Engineer: Let's start with the surface the binder covers. The target is the transcriptional regulatory protein TctD from Actinomycetes, and the chain may be a single domain of it. What does the binder meet there, and where does it start from?

Target sequence: MTSEPTTTGPGPADPPTRPRVRLLVEIETADPAESAHDVADVVRTLLDRLPRVAPGHHVPTVSVLGSAKHPLATRGVYELGAQELLVDGVEVRLTPRESTVLTHLVQRPHQPVSRQELCERLDDADGSLGPRAVDVILSRLRAKLTWTPAPVVTVRGVGYRYDPSERFLVIDGRP

Starting binder, a 65-residue minibinder: DSPKISLQRLSPNVWIFGIRKGDETIVFLFRDVESAEIRRLPDGAVEVEFRFFSGIIIIFRIRGV

Predicted complex (target, then binder):
């Protein structure tokens, strides 16, 4: 008779091979004008509780954005809080300067931003940048945004501008 | 009147779940998704199911009242 007293670590040693966590979230709304916010609140609450309900499971990353058209042709997703870019679902790394520039531009849709303003935004990191360095950063950033229409364009004699499209979804993942 | 629900696969394991009400859409980005499905039930409810590689399954059943 073998008796191996299983050393049970208190951790979730084998969650993926035994129980599945199955959650049914039923949502009814009486106010059509407010239903999207109610659903977002339910989803956020559920995800905040997931580590306690499903210990040892990887909590899904969920991001919330208001004000978007149906994203049938989405090529890029930018998460503002995490400053993370996905192109065709694959993470594309941004340098801190690229992230700073992209974040600044996407928060100002259709508004030209001068090279001087971009320099000033970047100088918070105790750098001494000129307008030509901004052009290099923008060139590298635009090379990572590989679809048409281009989300960041040059405005001749002025600077740079973010032009929203259905191909690029900007998400604010944290309230 | 039921909210407009959409489910879009951005890549094999990344999905976009959208709920539209008028001109405002709340968009959820789900990562680490093994599979996802949207179903319309006979009573008018919409179910969106996510199966994650972690073994978690979440089903959102959404109904207008």
């Amino acid at each position: 008779m073998t008796s191996e007293p299983t050393t049970t670590g208190p951790g979730p040693a084998d969650p993926p091979t035994r129980p599945r966590v199955r959650l049914l979230v039923e949502i009814e709304t009486a106010d059509p004008a407010e239903s999207a916010h109610d659903v977002a609140d339910v989803v956020r609450t559920l995800l905040d509780r997931l580590p306690r309900v499903a210990p040892g499971h990887h909590v899904p990353t969920v991001s919330v954005l208001g004000s978007a058209k149906h994203p049938l042709a989405t090529r890029g997703v930018y998460e503002l809080g995490a400053q993370e870019l996905l192109v065709d679902g694959v993470e594309v790394r941004l340098t801190p300067r690229e992230s700073t520039v992209l974040t600044h531009l996407v928060q100002r849709p259709h508004q030209p931003v001068s090279r001087q303003e971009l320099c000033e935004r970047l100088d918070d990191a105790d750098g001494s940048l000129g307008p030509r360095a901004v052009d290099v950063i923008l060139s590298r950033l635009r090379a990572k945004l590989t679809w048409t229409p281009a989300p960041v364009v040059t405005v001749r004699g002025v600077g740079y501008r973010y032009d929203p499209s259905e191909r690029f979804l900007v998400i604010d993942g944290r309230p | 009147d039921s909210p407009k629900i959409s489910l879009q696969r951005l890549s094999p394991n990344v999905w976009i779940f959208g709920i539209r009400k008028g001109d405002e859409t709340i968009v959820f980005l789900f990562r680490d998704v093994e599979s996802a499905e949207i179903r319309r039930l006979p009573d008018g409810a919409v179910e969106v199911e996510f199966r994650f590689f972690s073994g978690i399954i979440i089903i959102f059943r959404i109904r207008g009242v």

Analyst: It meets two target strands, V21 to E28 and T61 to L65, with a greasy helix face around A36, A40, V43 and L47 beside them. Loops around H57, H58 and P71 frame the site, and acidic E79 and E84 add charge. In the starting model, the binder's third strand pairs with the target's T61–L65 strand and its sixth strand with V21–E28. Everything here, structures as well as gains, losses and ties, is computed; nothing has been measured.

Engineer: Round one is V27L, on the binder's third strand. What is the net effect on binding when the current lead, here the starting design, is altered this way?

Analyst: No net effect is predicted, so the starting design stays the lead. V27 pairs through its backbone with the target's L65. L27 keeps that pairing and adds side-chain contact with L65, but elsewhere Q8 loses a hydrogen bond to the backbone of P71 and R31 loses its salt bridge with E79. The extra greasy contact may simply be offset by those polar losses.

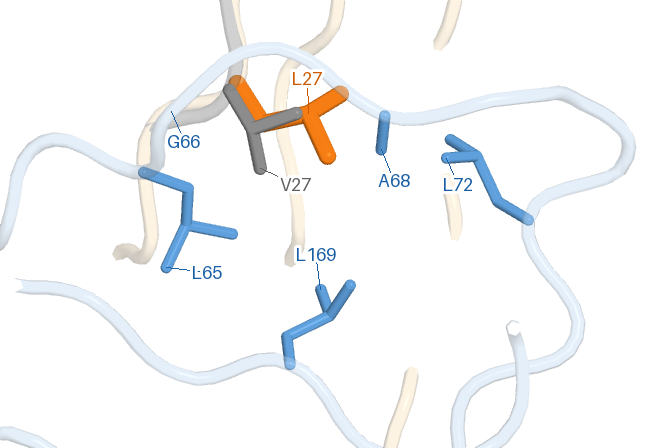
V27L on the binder, with the old side chain gray, the new one orange, and the target's L65, G66, A68, L72 and L169 blue. These views use one predicted model apiece and draw its polar contacts as dashes; the text goes by what most predictions agree on, which may be fewer bonds.

Engineer: The next round pairs R31G, on the third strand, with R51Q, on the fifth. Does the pair improve complementarity at the interface with the target?

Analyst: No, binding is predicted to worsen, and neither substitution is kept. R31 forms salt bridges with the target's E79 and E84; G31 has no side chain to do so, though its backbone now pairs with T61. R51 sits near the like-charged R20 and R22 of the target, and Q51 only grazes R20. Losing the positive charge opposite two acids probably hurts, but the two changes aren't separated and the whole pose shifts.

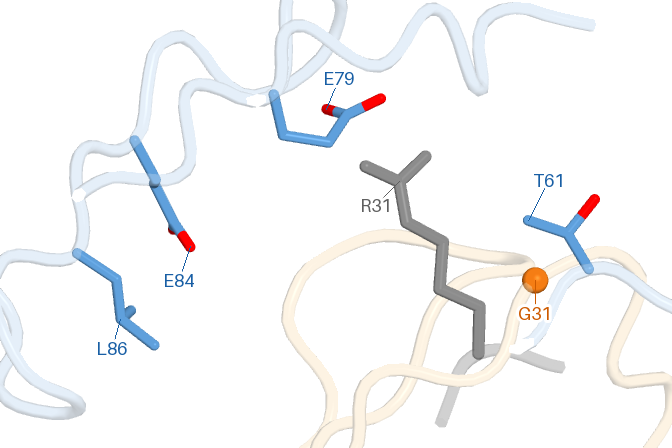
R31G on the binder, beside the target's T61, E79, E84 and L86.

Engineer: Now I16V, on the second strand, together with I26S, on the third. Is binding to the target predicted to drop?

Analyst: Yes, it's predicted to drop, and the current lead is unchanged. I26 lies against A36 and A40 on the target's helix, while S26 is only loosely near A40 and G66. I16 touches T74, and V16 touches L72 instead. A small polar serine likely suits that greasy helix face poorly, though I16V may contribute too.

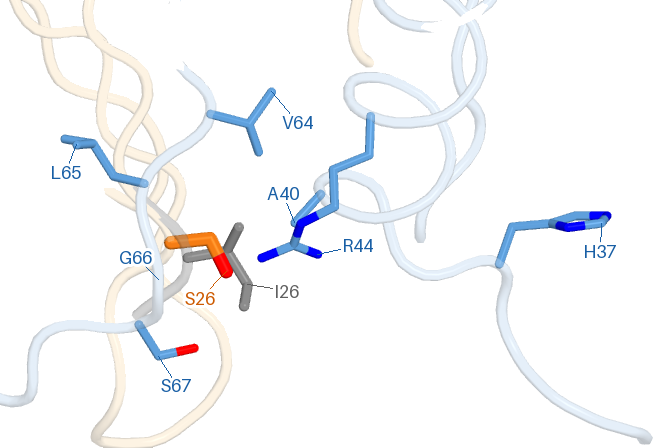
I26S on the binder, beside the target's H37, A40, R44, V64, L65, G66 and S67.

Engineer: D32V and G64A come together next, both in binder loops. What is the net effect on binding?

Analyst: A net loss is predicted, so D32 and G64 stay. D32 is only near the target's H58, whereas V32 makes firm contact with it. A64 stays at the fringe of T29, much as G64 does. Elsewhere, F60 trades L46 for V39, I19 gains P32, and Q8 loses its bond to P71. These contacts don't clearly explain the loss.

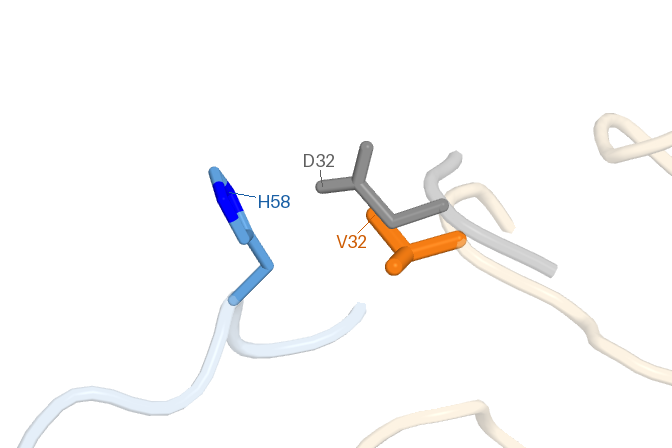
D32V on the binder, beside the target's H58.

Engineer: L10E is a single substitution on the first strand. Does it improve complementarity?

Analyst: No, binding is predicted to worsen, and L10 is retained. L10 rests against the target's T74, V77 and G89, but E10 finds no lasting partner on the target. A charged side chain probably gives up the greasy contact there without gaining anything in return.

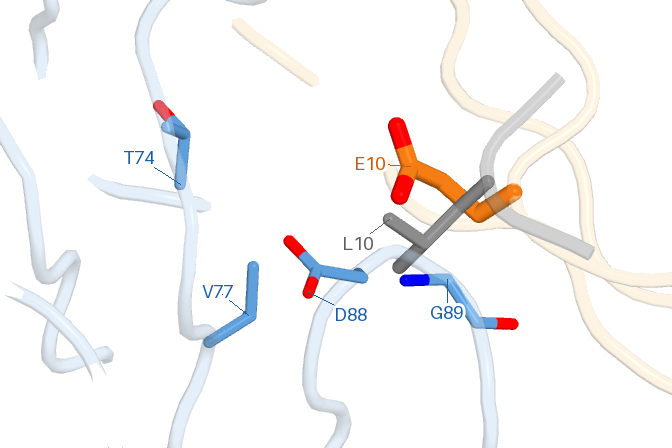
L10E on the binder, beside the target's T74, V77, D88 and G89.

Engineer: Assume E24R and L29A are introduced together, both on the third strand. Is binding predicted to drop?

Analyst: Yes, and by a large margin, so neither is carried forward. E24 sits loosely by the target's S67, while R24 reaches a salt bridge with D31 and touches A33. L29 covers E79 and I171; A29 keeps its backbone pairing with S63 and its contact with I171 but loses E79. The smaller side chain may leave that patch underfilled, yet the pose also shifts and the two effects can't be split.

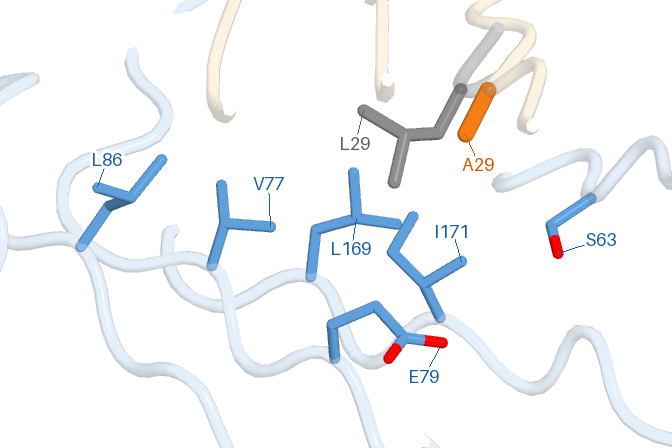
L29A on the binder, beside the target's S63, V77, E79, L86, L169 and I171.

Engineer: V14I, on the second strand, now joins F30Y, on the third. What is the net effect?

Analyst: A net loss in binding is predicted, and the lead stays as it is. Y30 still lies against the target's V62, as F30 does. V14 is loosely near L86 and G89, and I14 only near L86. Q8 swaps its hydrogen bond from the backbone of P71 to that of T74, and F60 loses L46. Nothing in this accounts for the result with any certainty.

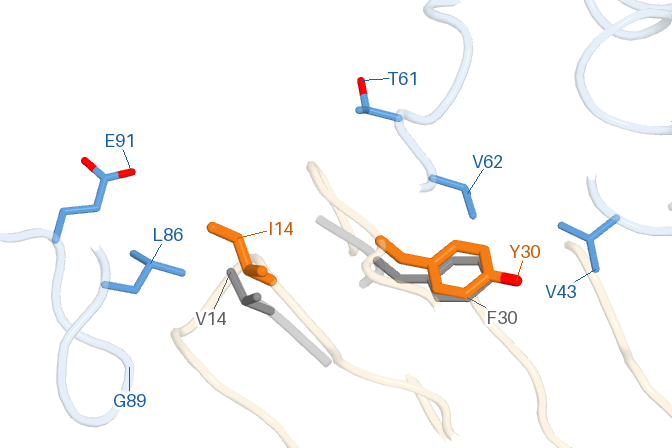
F30Y and V14I on the binder, beside the target's V43, T61, V62, L86, G89 and E91.

Engineer: L10V, on the first strand, is tried with F60P, on the sixth. Does this pair improve complementarity?

Analyst: No, binding is predicted to worsen greatly, and both original residues remain. L10 covers T74, V77 and G89 on the target, and F60 covers V25, V43 and L46. With both replaced, the model gives no dependable placement, so new contacts can't be read. Proline is generally awkward within a strand, which may matter here, but L10V isn't tested separately.

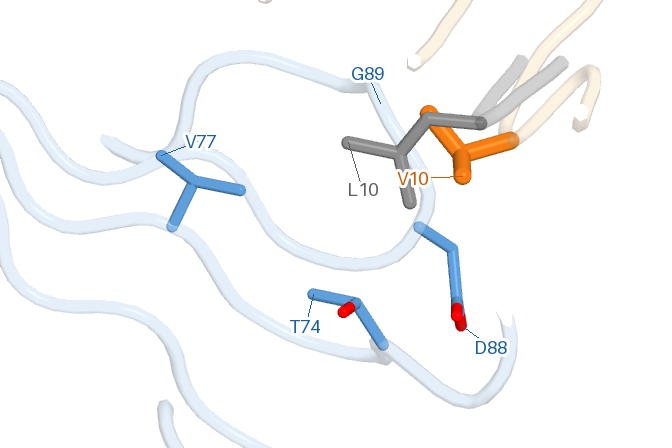
L10V on the binder, beside the target's T74, V77, D88 and G89.

Engineer: F28R, on the third strand, is next. Is binding predicted to drop?

Analyst: Yes, it's predicted to drop sharply, so F28 stays. F28 fills a greasy pocket formed by the target's A40, V43, V62 and V64. R28 keeps only A40, adding a hydrogen bond to its backbone. That one polar contact probably can't repay the cost of placing a charge among hydrophobic side chains.

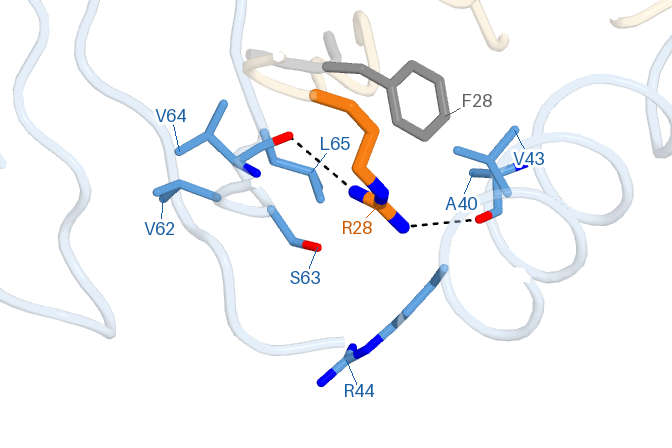
F28R on the binder, beside the target's A40, V43, R44, V62, S63, V64 and L65.

Engineer: F30Y returns, this time with I56E on the sixth strand. What is the net effect when the current lead carries both?

Analyst: A net gain in binding is predicted, and this double variant becomes the current lead. F30 touches the target's V62, while Y30 moves to H58 and P60. I56 lies against L50, A54 and H57; E56 is only loosely near A54 and H58. The pose shifts, and P3 now reaches H70 and L72, while I19 loses A36 and V39. Polar groups may suit the histidine-lined edge, but this round can't divide the credit.

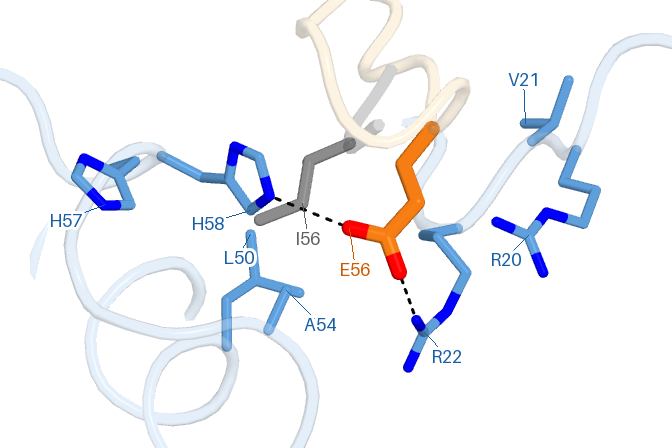
I56E on the binder, beside the target's R20, V21, R22, L50, A54, H57 and H58.

Engineer: With Y30 kept, E56I now puts isoleucine back at 56. Does that improve complementarity?

Analyst: No, binding is predicted to worsen by a wide margin, so E56 stays alongside Y30. I56 regains firm contact with the target's A54 and H57, but P3 loses H70 and L72. This isolates position 56: with Y30 present, the model favors E over I. An acidic side chain may suit this polar edge better than a greasy one, even where it makes less direct contact.

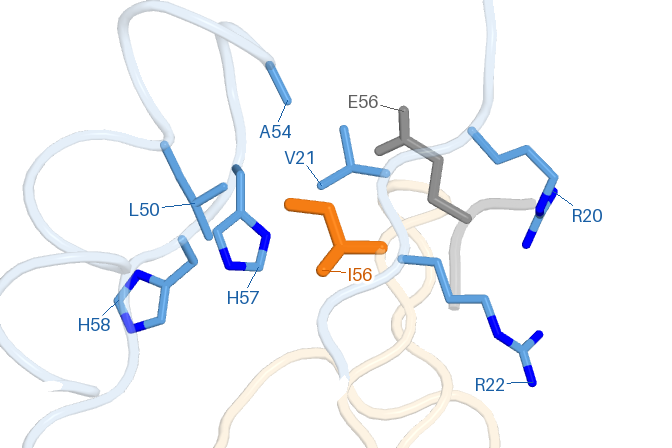
E56I on the binder, beside the target's R20, V21, R22, L50, A54, H57 and H58.

Engineer: K21Y sits on the second strand. Is binding to the target predicted to drop?

Analyst: No, it's predicted to rise substantially, and K21Y joins Y30 and E56 in the current lead. K21 hydrogen-bonds to the backbone of the target's T29, D31 and E34 and lies along E34, S35, A36 and V39. Y21 gives up those hydrogen bonds and E34, but spreads over I27, T29, P32, S35, A36 and V39. The broad aromatic ring likely suits this mostly uncharged surface better than lysine does.

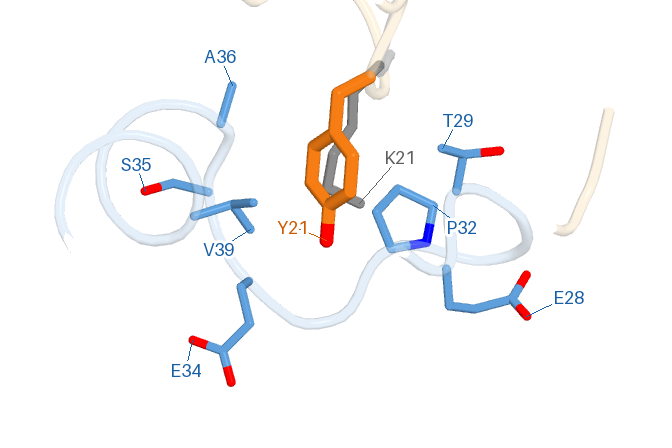
K21Y on the binder, beside the target's E28, T29, P32, E34, S35, A36 and V39.

Engineer: F60V trims a side chain on the sixth strand. What is the net effect on the new lead?

Analyst: A large net loss is predicted, so F60 remains. F60 rests against the target's V25, while V60 only grazes V25 and I27. Nearby, I62 loses I27 and G64 loses a backbone hydrogen bond to T29. Valine is probably too small to cover this greasy patch.

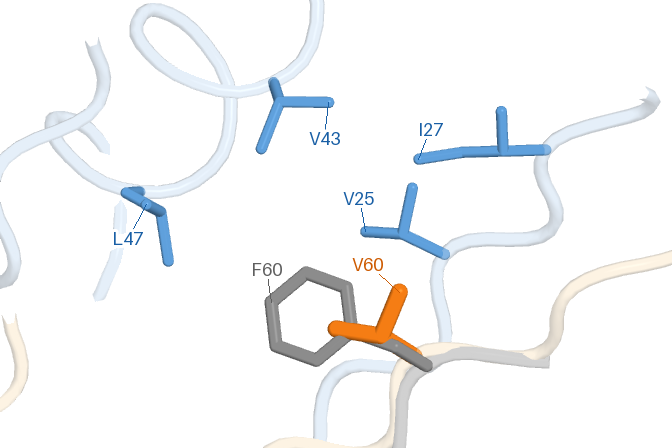
F60V on the binder, beside the target's V25, I27, V43 and L47.

Engineer: I26M revisits the third strand. Does it improve complementarity?

Analyst: No, binding is predicted to worsen, and I26 stays. M26 keeps the target's A36 and V39 and even adds A40. Meanwhile, E56 loses its contacts with A54 and H57, including a hydrogen bond to H57. That distant loss may outweigh the local gain.

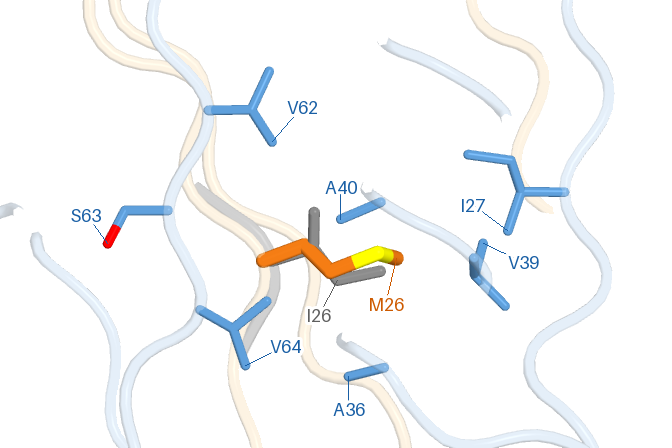
I26M on the binder, beside the target's I27, A36, V39, A40, V62, S63 and V64.

Engineer: Assume R61F, on the sixth strand, and V65Y, at the chain's end, are introduced together. Is binding predicted to drop?

Analyst: Yes, heavily, and neither is kept. R61 lies against the target's L24 and E26, with backbone pairing to V25 and I27. F61 keeps the pairing and E26 but loses L24. V65 is loosely near T29, and Y65 finds no stable partner. Removing a positive charge beside E26 may hurt, but the pair isn't resolved.

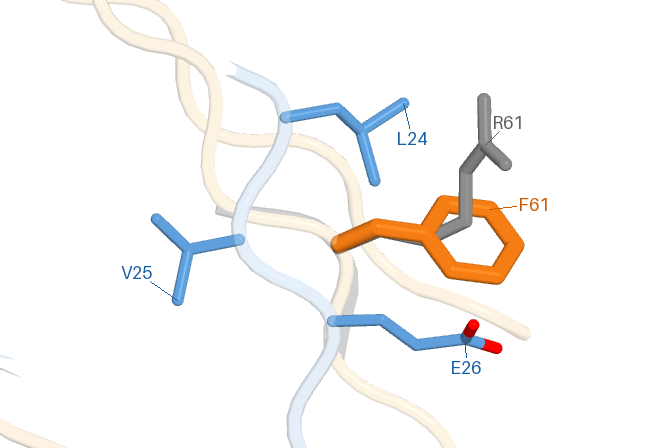
R61F on the binder, beside the target's L24, V25 and E26.

Engineer: D23E lengthens an acidic side chain in a binder loop. What is the net effect?

Analyst: A net loss in binding is predicted, so D23 stays. Both D23 and E23 pair through their backbones with the target's A68, and F52 additionally gains H58. The contacts offer no reason for the loss.

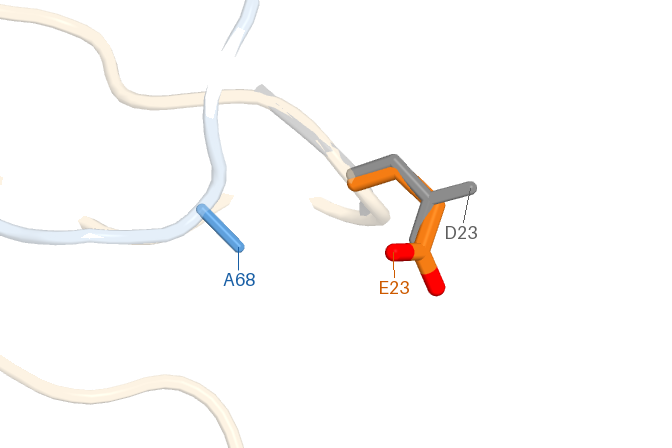
D23E on the binder, beside the target's A68.

Engineer: V27M returns to the third strand. Does it improve complementarity?

Analyst: No, binding is predicted to worsen greatly, and V27 is retained. V27 now pairs with the target's S63 and lies against L65 and P71. For M27, the model settles on no reliable arrangement. Methionine's longer, more flexible side chain may fit poorly, though the contacts can't confirm it.

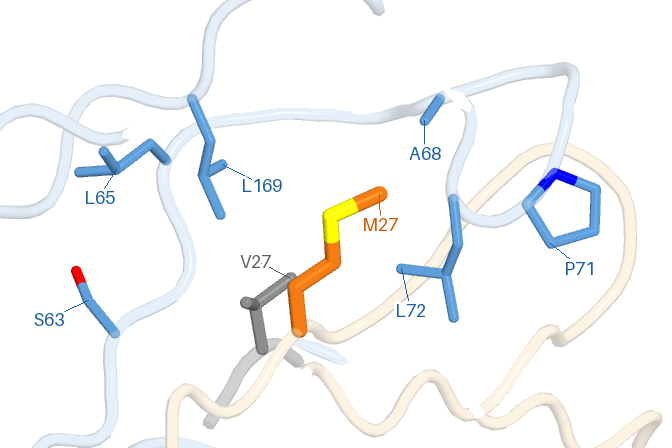
V27M on the binder, beside the target's S63, L65, A68, P71, L72 and L169.

Engineer: V27K comes with F53L, in a loop. Is binding predicted to drop?

Analyst: Yes, by a large margin, and the lead is unchanged. V27 lies against L65 and P71, and F53 is only loosely near the target's R18. With both replaced, neither position can be placed reliably. A lysine charge probably suits the greasy spot at 27 badly, but F53L could also play a part.

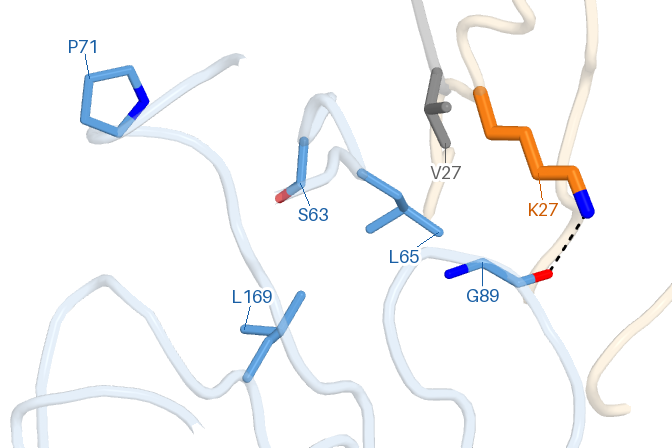
V27K on the binder, beside the target's S63, L65, P71, G89 and L169.

Engineer: Which design finishes as the overall best?

Analyst: The one carrying K21Y, F30Y and I56E, predicted to bind far better than the starting design.

Final binder: DSPKISLQRLSPNVWIFGIRYGDETIVFLYRDVESAEIRRLPDGAVEVEFRFFSGEIIIFRIRGV

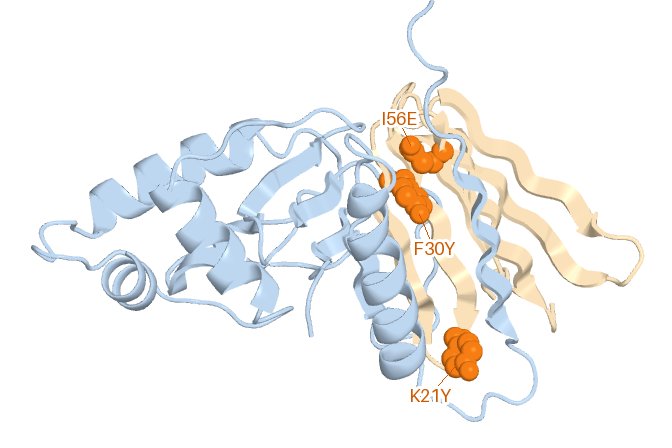
The whole final complex, with the target pale blue, the binder pale orange, and the side chains that differ from the start as orange spheres.

Engineer: So what does this target want from a binder?

Analyst: The predictions favor two well-paired strands with greasy side chains at their core. F28 and F60 need to stay large and hydrophobic: arginine at 28 and valine at 60 are both predicted to cost a lot. L10 should also stay greasy, since glutamate there is predicted to weaken binding. At 26, isoleucine is favored over methionine, and serine looks poor too, though it was tested alongside I16V. V27 is best left alone: leucine merely ties in the starting design, methionine fares far worse in the later lead, and lysine does too, with F53L present.

Engineer: And around that core?

Analyst: Position 21 favors a broad aromatic, with tyrosine well ahead of lysine. Position 56, by the histidines, favors glutamate over isoleucine when Y30 is present. Y30 itself is less certain, because it never appears alone: it sits in a losing pair with V14I and a winning one with I56E. R31 opposite E79 and E84, and R61 beside E26, look worth keeping as positive charges, while L29 looks worth keeping for its bulk; each was changed only alongside another residue. D23 is favored over glutamate for reasons the contacts don't show. What the predictions advise against is charge in the greasy core, trimming F60, and judging a substitution by its local contacts alone.